The starting design is an antibody Fv that sits against a loop and neighboring helices of its target, a TFIIB cyclin-like domain-containing protein from flowering plants.

Target sequence: MFVWNKSITPCRRSTISVAAAVIYIISQLSDERKLLKDISLATGVAEGTIRNSYKYLYPYVSRLIPSWYAKEEDLKNLSSP

Starting design: VH: EVQLVQSGAEVKKPGASVKVSCKASGYSPGGPLIHWVRQAPGQGLEWMGRIDFIDGATNYAQKFQGRVTMTRDTSISTAYMELSRLRSDDTAVYYCARKSLLYWGQGTLVTVSS VL: QSVLTQPPSVSEAPRQRVTISCSGSSSNIENTYVHWYQQLPGKAPKLLIYYNDNRSAGVSDRFSGSKSGTSASLAISGLQSEDEADYYCAALDSRTKRAVFGGGTKLTVL

Folding the sequences together gives this model.
């Protein structure tokens, strides 16, 4: 989980739905992308809610994801919201 | 753009070994696994194994156990696959791939002939 | 003996639509993501569709992927002679973290 700089995101008071969307982003940048259903089951957040939160976060991913975790070229692999 | 560059084609005799290199031009710690896949002429894609580039841990397909060794050199961002006791049916194009098989090297033709 | 099952060949007339199936199990297709590769004669495999339904850059929207349960499908509409190729599905196995491939499907455009 990437929480290196919590102060730069709206999620400093985040709901579990924003946290689930952050997990979804992190999994897409890893060696094993998790299915939305698996993240939904683990977090208790409905898949549609995760997608909506993902859509909200998507424009900010380059600011949310530290450059030491993923490079700009890797962000192209993120699913379109 | 291709981010994995492999070493050049090789011709080997039966019984010899070959070592193919795969250099990453970009690297992401979130996805350290490098897979090796081969394709013999007229055949399908065959998974050989993987190596974790960070800790060096390997996992080999059973068919290649005892003949394949995967290593890496973190200082030059390069992974290696060595296949020993070569046979004519090891003639194939060998590929490295990462990020759940999204990024592939250009392939390395290894020809085994007497 | 490929882990994922594809028909060995499919054929269809120009401008028509064809579907190539890929059957697996809960440990791969159902619980991971499916990729599709196109291999033109004499060429290296090319990533066509990744993570079930995303088209690679430069891939025509005539190509689409989908997944349901333990099966995945590649659909090609408006068939052209240039589409004649071998098509492979691939996935990870969720238990072993190994890659698994289909045996390939030869597409002929008649």
């Amino acid at each position: 989980m990437f929480v290196w700089n919590k102060s730069i995101t709206p999620c400093r008071r985040s709901t579990i739905s924003v946290a689930a969307a952050v997990i979804y982003i992190i999994s897409q940048l890893s060696d094993e992308r998790k299915l939305l259903k698996d993240i939904s089951l683990a977090t208790g957040v409905a898949e549609g809610t995760i997608r909506n939160s993902y859509k909200y976060l998507y424009p900010y991913v380059s600011r949310l994801i530290p450059s030491w975790y993923a490079k700009e070229e890797d962000l192209k692999n993120l699913s379109s919201p | 753009e291709v981010q994995l560059v492999q070493s050049g084609a090789e011709v080997k005799k039966p019984g010899a070994s070959v070592k193919v290199s795969c250099k990453a031009s970009g690297y992401s710690p979130g996805g350290p696994l490098i897979h090796w896949v081969r394709q013999a002429p007229g055949q399908g894609l065959e998974w050989m194994g993987r190596i974790d580039f960070i800790d060096g841990a390997t996992n080999y397909a059973q068919k290649f156990q005892g003949r394949v060794t995967m290593t890496r050199d973190t200082s030059i961002s390069t992974a290696y696959m060595e296949l020993s006791r070569l046979r004519s049916d090891d003639t194939a194009v060998y590929y490295c791939a990462r990020k759940s098989l999204l990024y592939w090297g250009q392939g390395t033709l290894v020809t085994v002939s007497s | 003996q490929s882990v994922l099952t594809q028909p060995p060949s499919v054929s269809e007339a120009p401008r028509q639509r064809v579907t190539i199936s890929c059957s697996g199990s809960s440990s791969n297709i159902e619980n991971t993501y499916v990729h599709w590769y196109q291999q033109l004669p004499g060429k290296a495999p090319k990533l066509l569709i990744y993570y079930n339904d995303n088209r690679s850059a430069g891939v025509s929207d005539r190509f689409s992927g989908s997944k349901s349960g333990t099966s995945a499908s590649l659909a090609i509409s408006g068939l052209q002679s240039e589409d004649e190729a071998d098509y492979y599905c691939a996935a990870l196995d969720s238990r072993t973290k190994r890659a698994v491939f289909g045996g390939g499907t030869k597409l002929t455009v008649l």

Binder residues are marked VH or VL and numbered sequentially along each chain. The first VH loop lies against target D31, W68 and Y69, the third reaches target L29 and N77, and VL covers target E32 to L35 and K37. All structures and effects on binding described here are computed, not measured.

What happens when round 1 swaps G to K at VH position 30 and Y to H at VL position 33? The glycine shares a backbone hydrogen bond with target D31, and the tyrosine lies across target R33, K34 and L35. The modelled interface deteriorates sharply. No reliable pose emerges, and either swap could be responsible.

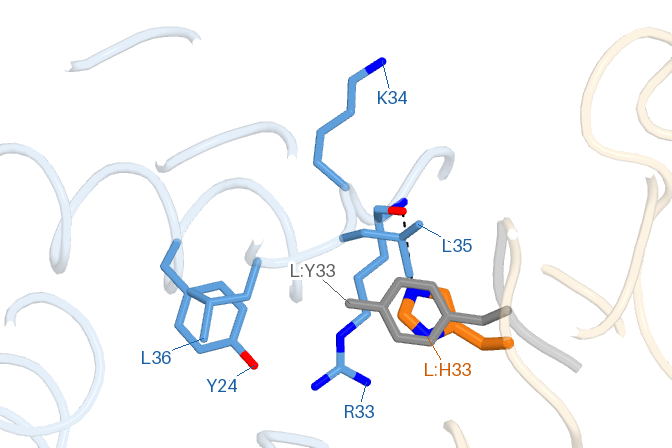
Y to H at VL position 33 beside target R33, K34 and L35, with the old side chain gray, the new one orange and the target blue. Dashes in these pictures mark polar contacts in a single prediction; the text goes by what most predictions agree on, which may be fewer bonds.

How does round 2 fare with K to T at VH position 99 and S to V at VL position 94? The lysine hydrogen-bonds to the backbone of target L29, while the serine has no steady contact. The pair is predicted to be very damaging. The pose is uncertain, but threonine may lack the lysine's reach.

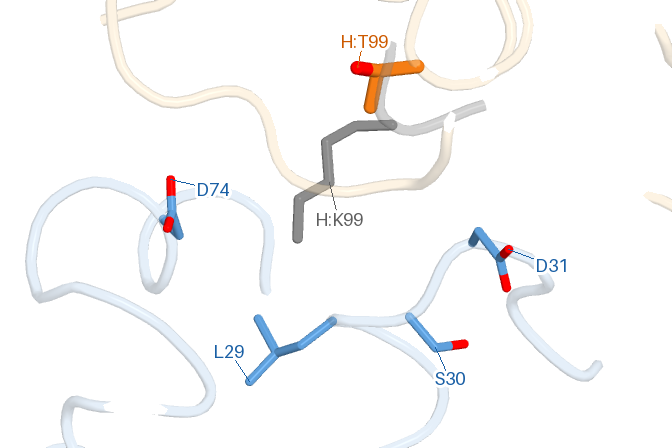
K to T at VH position 99, near target L29 and D74.

What follows in round 3 from P to L at VH position 29, N to G at VL position 31 and Y to H at VL position 33? The old residues rest on target W68, hydrogen-bond to target K37 and cover target R33 to L35, respectively. The trio is predicted to be tolerated, without displacing the starting design. Leucine adds a backbone bond to W68, perhaps offsetting the lost K37 bond, and histidine still rests on R33 and L35.

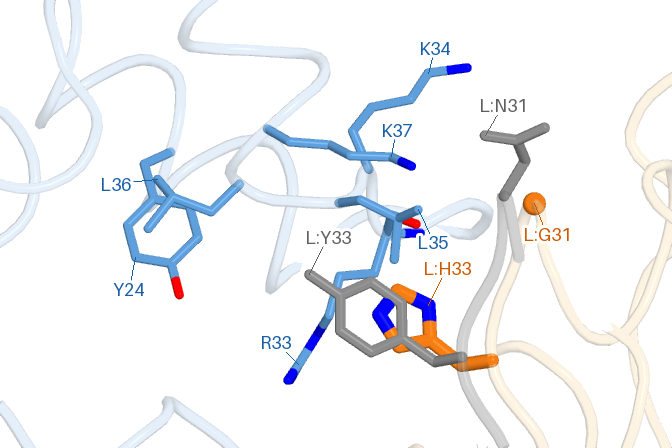
Y to H at VL position 33 and N to G at VL position 31, near target R33, L35 and K37.

What if round 4 combines P to L at VH position 29, G to F at VH position 30 and T to Y at VL position 32? The old residues meet target W68, D31 and, faintly, L35, respectively. The modelled interaction gets much weaker, and no dependable pose remains. Since leucine was tolerated earlier, suspicion falls on the new rings.

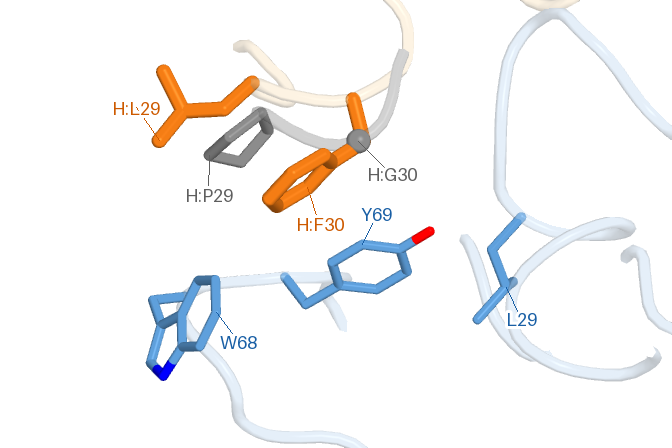
P to L at VH position 29 and G to F at VH position 30, near target W68 and Y69.

Where does round 5 lead, with G to N at VH position 31 and Y to D at VL position 51? The glycine grazes target L29 and D31, and the tyrosine leans on target R33. The modelled interface holds level, so the starting design stays. Asparagine bonds to the L29 backbone and aspartate forms a salt bridge with R33, but VH K99 and S100 lose their original hydrogen bonds, possibly cancelling the gains.

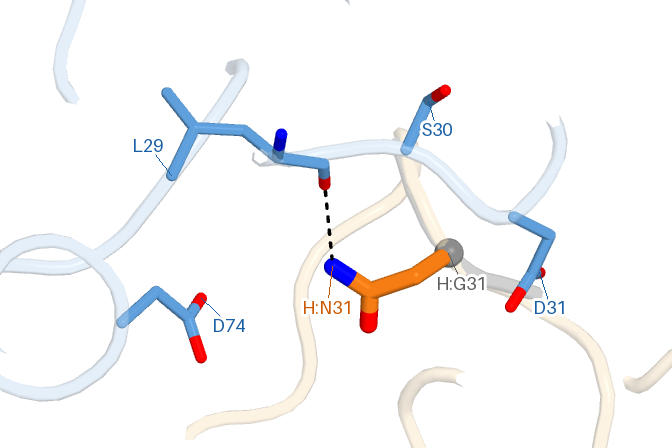
G to N at VH position 31, near target L29 and S30.

What comes of round 6, with G to A at VH position 31 and L to V at VH position 33? The glycine makes only glancing contact, while the leucine rests on target D31 and bonds to it through its backbone. The modelled interface improves, making this the current lead. Alanine settles against target S30, valine keeps the D31 contacts, and VL Y51 gains a bond to the target Q28 backbone. A snugger fit may outweigh the bonds lost by VH G30 and K99.

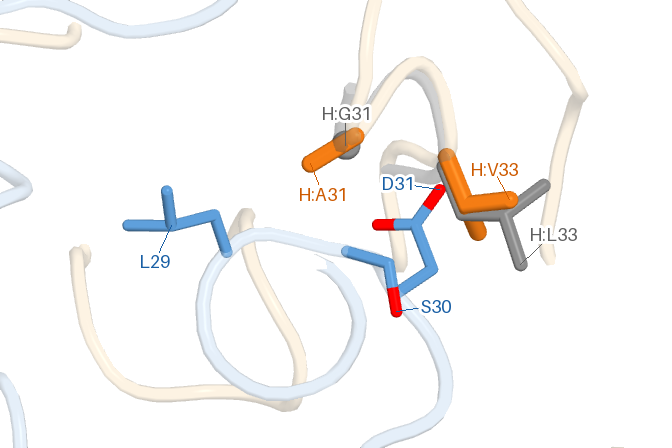
G to A at VH position 31 and L to V at VH position 33, beside target S30 and D31.

How does the current lead respond in round 7 to G to Y at VH position 30 and V to R at VH position 33? The glycine now only skims the target, and the valine holds target D31. The modelled interaction is essentially unchanged, and neither swap is kept. Tyrosine lies against target W68 and Y69 and restores the D31 backbone bond, so a ring can fit here. Arginine merely repeats valine's contacts.

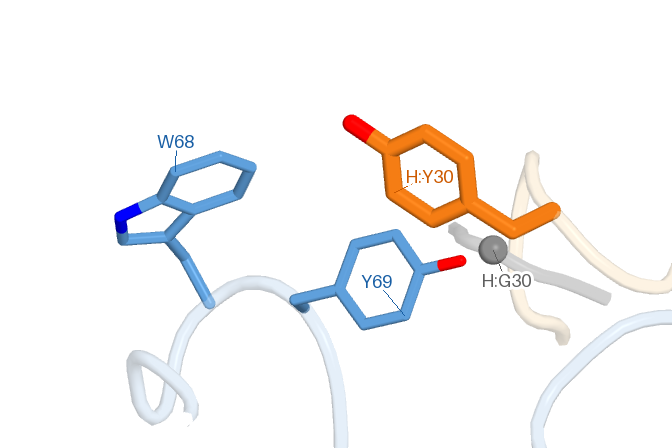
G to Y at VH position 30, beside target W68 and Y69.

What about round 8, with V to A at VH position 33 and Y to S at VL position 33? The valine sits on target D31, and the tyrosine spans target R33 to L35. The modelled interface deteriorates badly. Alanine keeps only the backbone bond and serine hardly reaches the target, so lost packing is the likely cause.

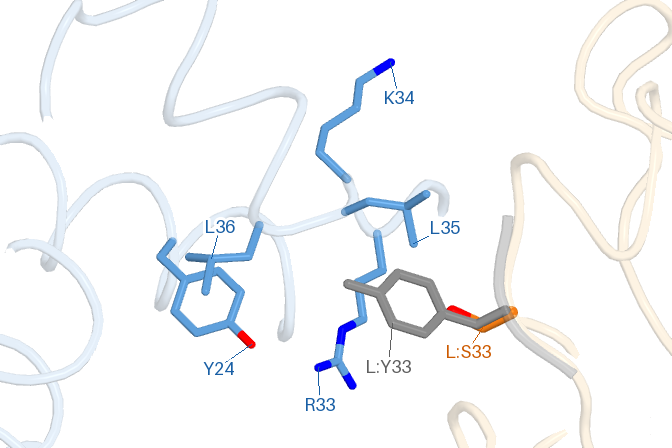
Y to S at VL position 33, facing target R33, K34 and L35.

What does round 9 bring with P to I at VH position 29 and A to R at VH position 31? The proline touches target W68 and Y69, and the alanine touches target S30. The modelled interaction gets far weaker. Isoleucine leaves W68, and arginine only brushes target D31. New salt bridges elsewhere apparently cannot make up for the disturbed fit.

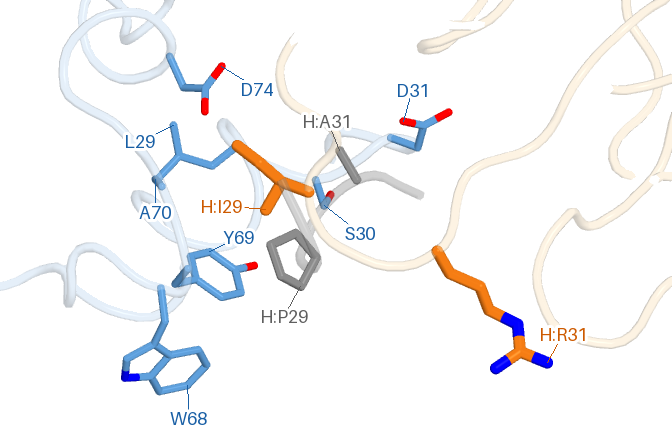
P to I at VH position 29 and A to R at VH position 31, near target S30, D31 and W68.

How does round 10 turn out, with P to M at VH position 32 and Y to R at VL position 51? The proline grazes target D31, while the tyrosine bonds to target Q28 and leans on target R33. These swaps are predicted to be severely damaging. No trustworthy pose results, though arginine might repel R33, and losing proline might loosen the loop.

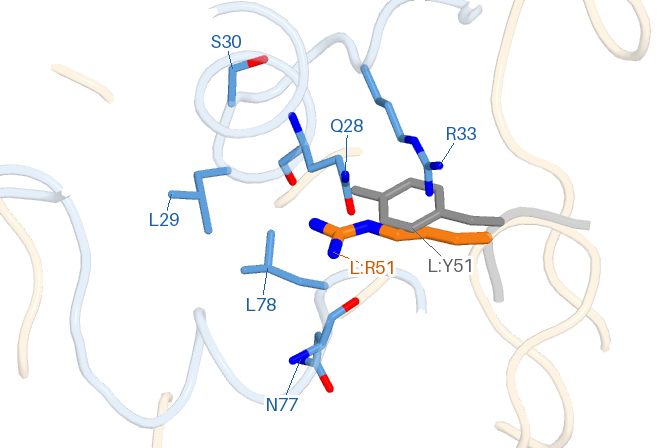
Y to R at VL position 51, laid onto the earlier design's pose near target Q28 and R33.

What happens in round 11 with P to W at VH position 29 and A to Y at VH position 31? The proline rests on target W68 and Y69, the alanine on target S30. The modelled interaction gets stronger, and both swaps enter the current lead. Tryptophan packs against W68 and bonds to its backbone. Tyrosine bonds to the target Q28 backbone and covers target L29, S30, D31 and D74, while VH G30 gains backbone bonds. Broader packing plausibly helps, though the credit cannot be divided.

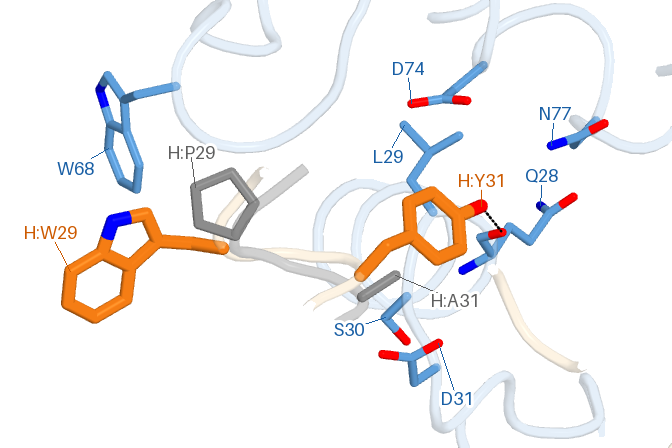
P to W at VH position 29 and A to Y at VH position 31, among target Q28 to D31, W68 and D74.

What is the effect in round 12 of N to R at VL position 31 and Y to L at VL position 50? The asparagine bonds to target K37, and the framework tyrosine skims target K76 and N77. Both are predicted to be tolerated, but the current lead stands. Arginine gives up the K37 bond while leucine packs against N77, perhaps an even trade.

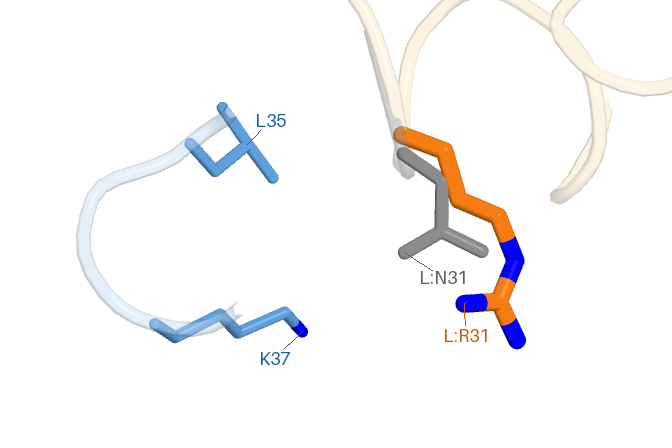
N to R at VL position 31, near target L35 and K37.

What results in round 13 from Y to S at VH position 27, Y to T at VH position 31 and E to T at VL position 30? VH Y31 is extensively engaged, whereas VH Y27 grazes target K71 and VL E30 grazes target L35 and K37. The modelled interface deteriorates steeply. VH T31 scarcely reaches target D31, and VH positions 28 to 30 lose hydrogen bonds, suggesting that one or both tyrosines brace the loop.

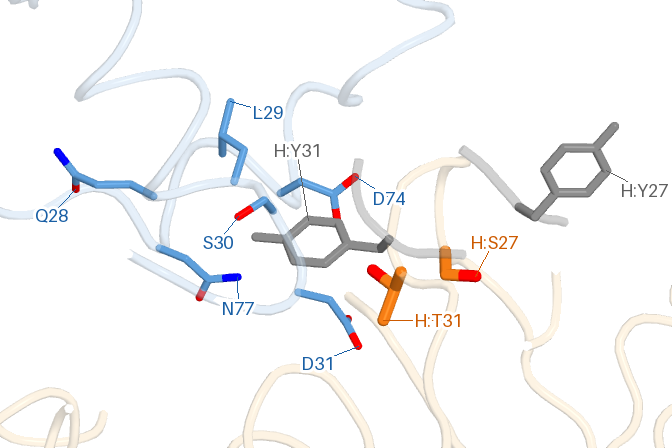
Y to S at VH position 27 and Y to T at VH position 31, with target Q28 to D31 and D74.

Where does round 14 land with P to Y at VH position 32 and L to F at VL position 92? Both old residues lightly touch target D31. The modelled interaction weakens greatly. No convincing pose is found, so crowding near D31 is only a guess.

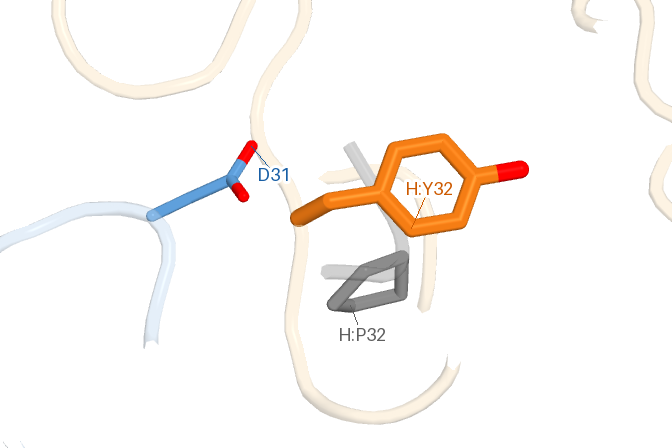
P to Y at VH position 32, beside target D31.

How does round 15 go, with V to I at VH position 33 and Y to R at VL position 33? The valine holds target D31, and the tyrosine covers target R33 to L35. The combination is predicted to be highly damaging. Isoleucine preserves valine's contacts, but arginine loses the ring's packing and brings positive charge near target R33, making it the likelier culprit.

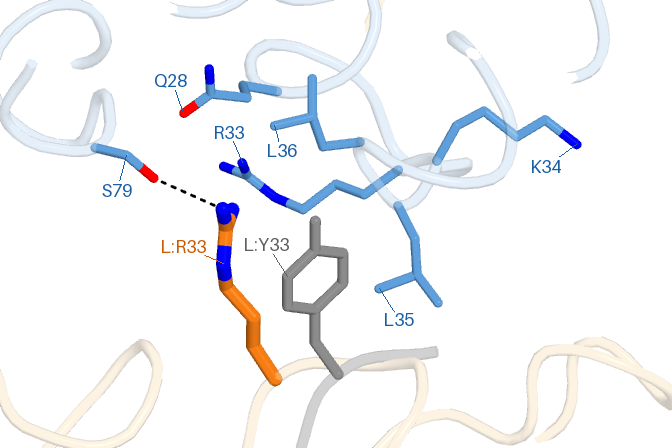
Y to R at VL position 33, facing target R33, K34 and L35.

What follows in round 16 from G to Y at VH position 26, D to N at VH position 52 and R to S at VL position 95? None of the old residues has a steady target contact. The trio is predicted to be advantageous and is carried forward. Tyrosine packs against target K71 and E73 and hydrogen-bonds to E73. The other two remain out of contact, so the ring probably contributes most, though it is not tested alone.

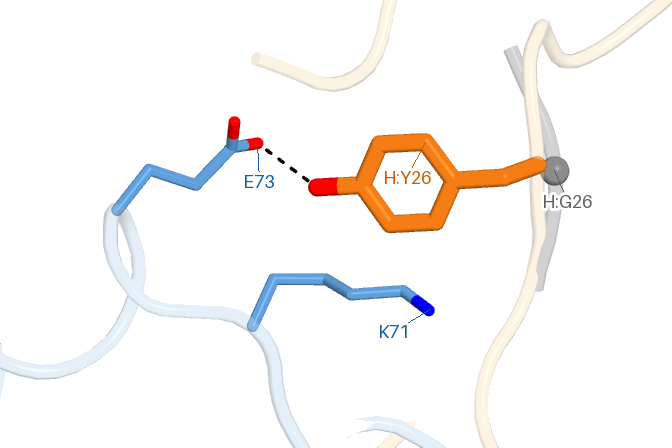
G to Y at VH position 26, beside target K71 and E73.

This design is the best overall, with a confidently modelled interface and far stronger predicted binding than the start.

Final design: VH: EVQLVQSGAEVKKPGASVKVSCKASYYSWGYPVIHWVRQAPGQGLEWMGRINFIDGATNYAQKFQGRVTMTRDTSISTAYMELSRLRSDDTAVYYCARKSLLYWGQGTLVTVSS VL: QSVLTQPPSVSEAPRQRVTISCSGSSSNIENTYVHWYQQLPGKAPKLLIYYNDNRSAGVSDRFSGSKSGTSASLAISGLQSEDEADYYCAALDSSTKRAVFGGGTKLTVL

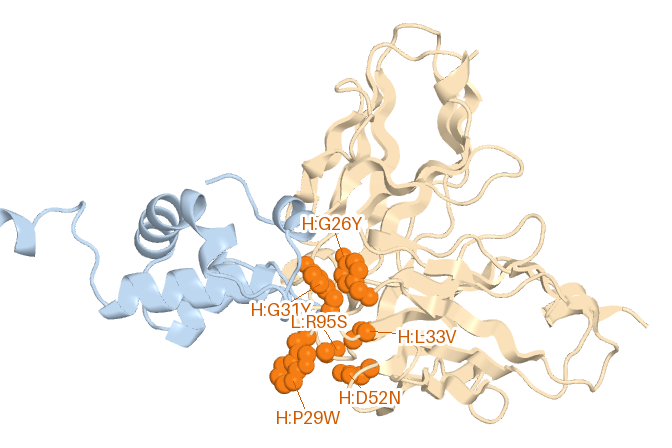
The final complex, with the target pale blue, the binder pale orange and side chains that differ from the start as orange spheres.

For this target, the predictions favor an aromatic first VH loop: Y26 against target K71 and E73, W29 against target W68 and Y69, and Y31 across target L29 to D31 and D74. VH G30 and V33 hold target D31 through their backbones, with VH position 33 accepting several side chains larger than alanine. VH K99 supplies positive charge for target E73 and D74, as VL K97 does for target E32. VL position 33 prefers a ring over target R33 to L35, while VL position 51 accommodates tyrosine or aspartate.

The predictions argue against arginine facing target R33, shrinking VL Y33 or VH Y31 to small polar residues, and replacing VH P32 or K99, although each warning comes from swaps made in combination.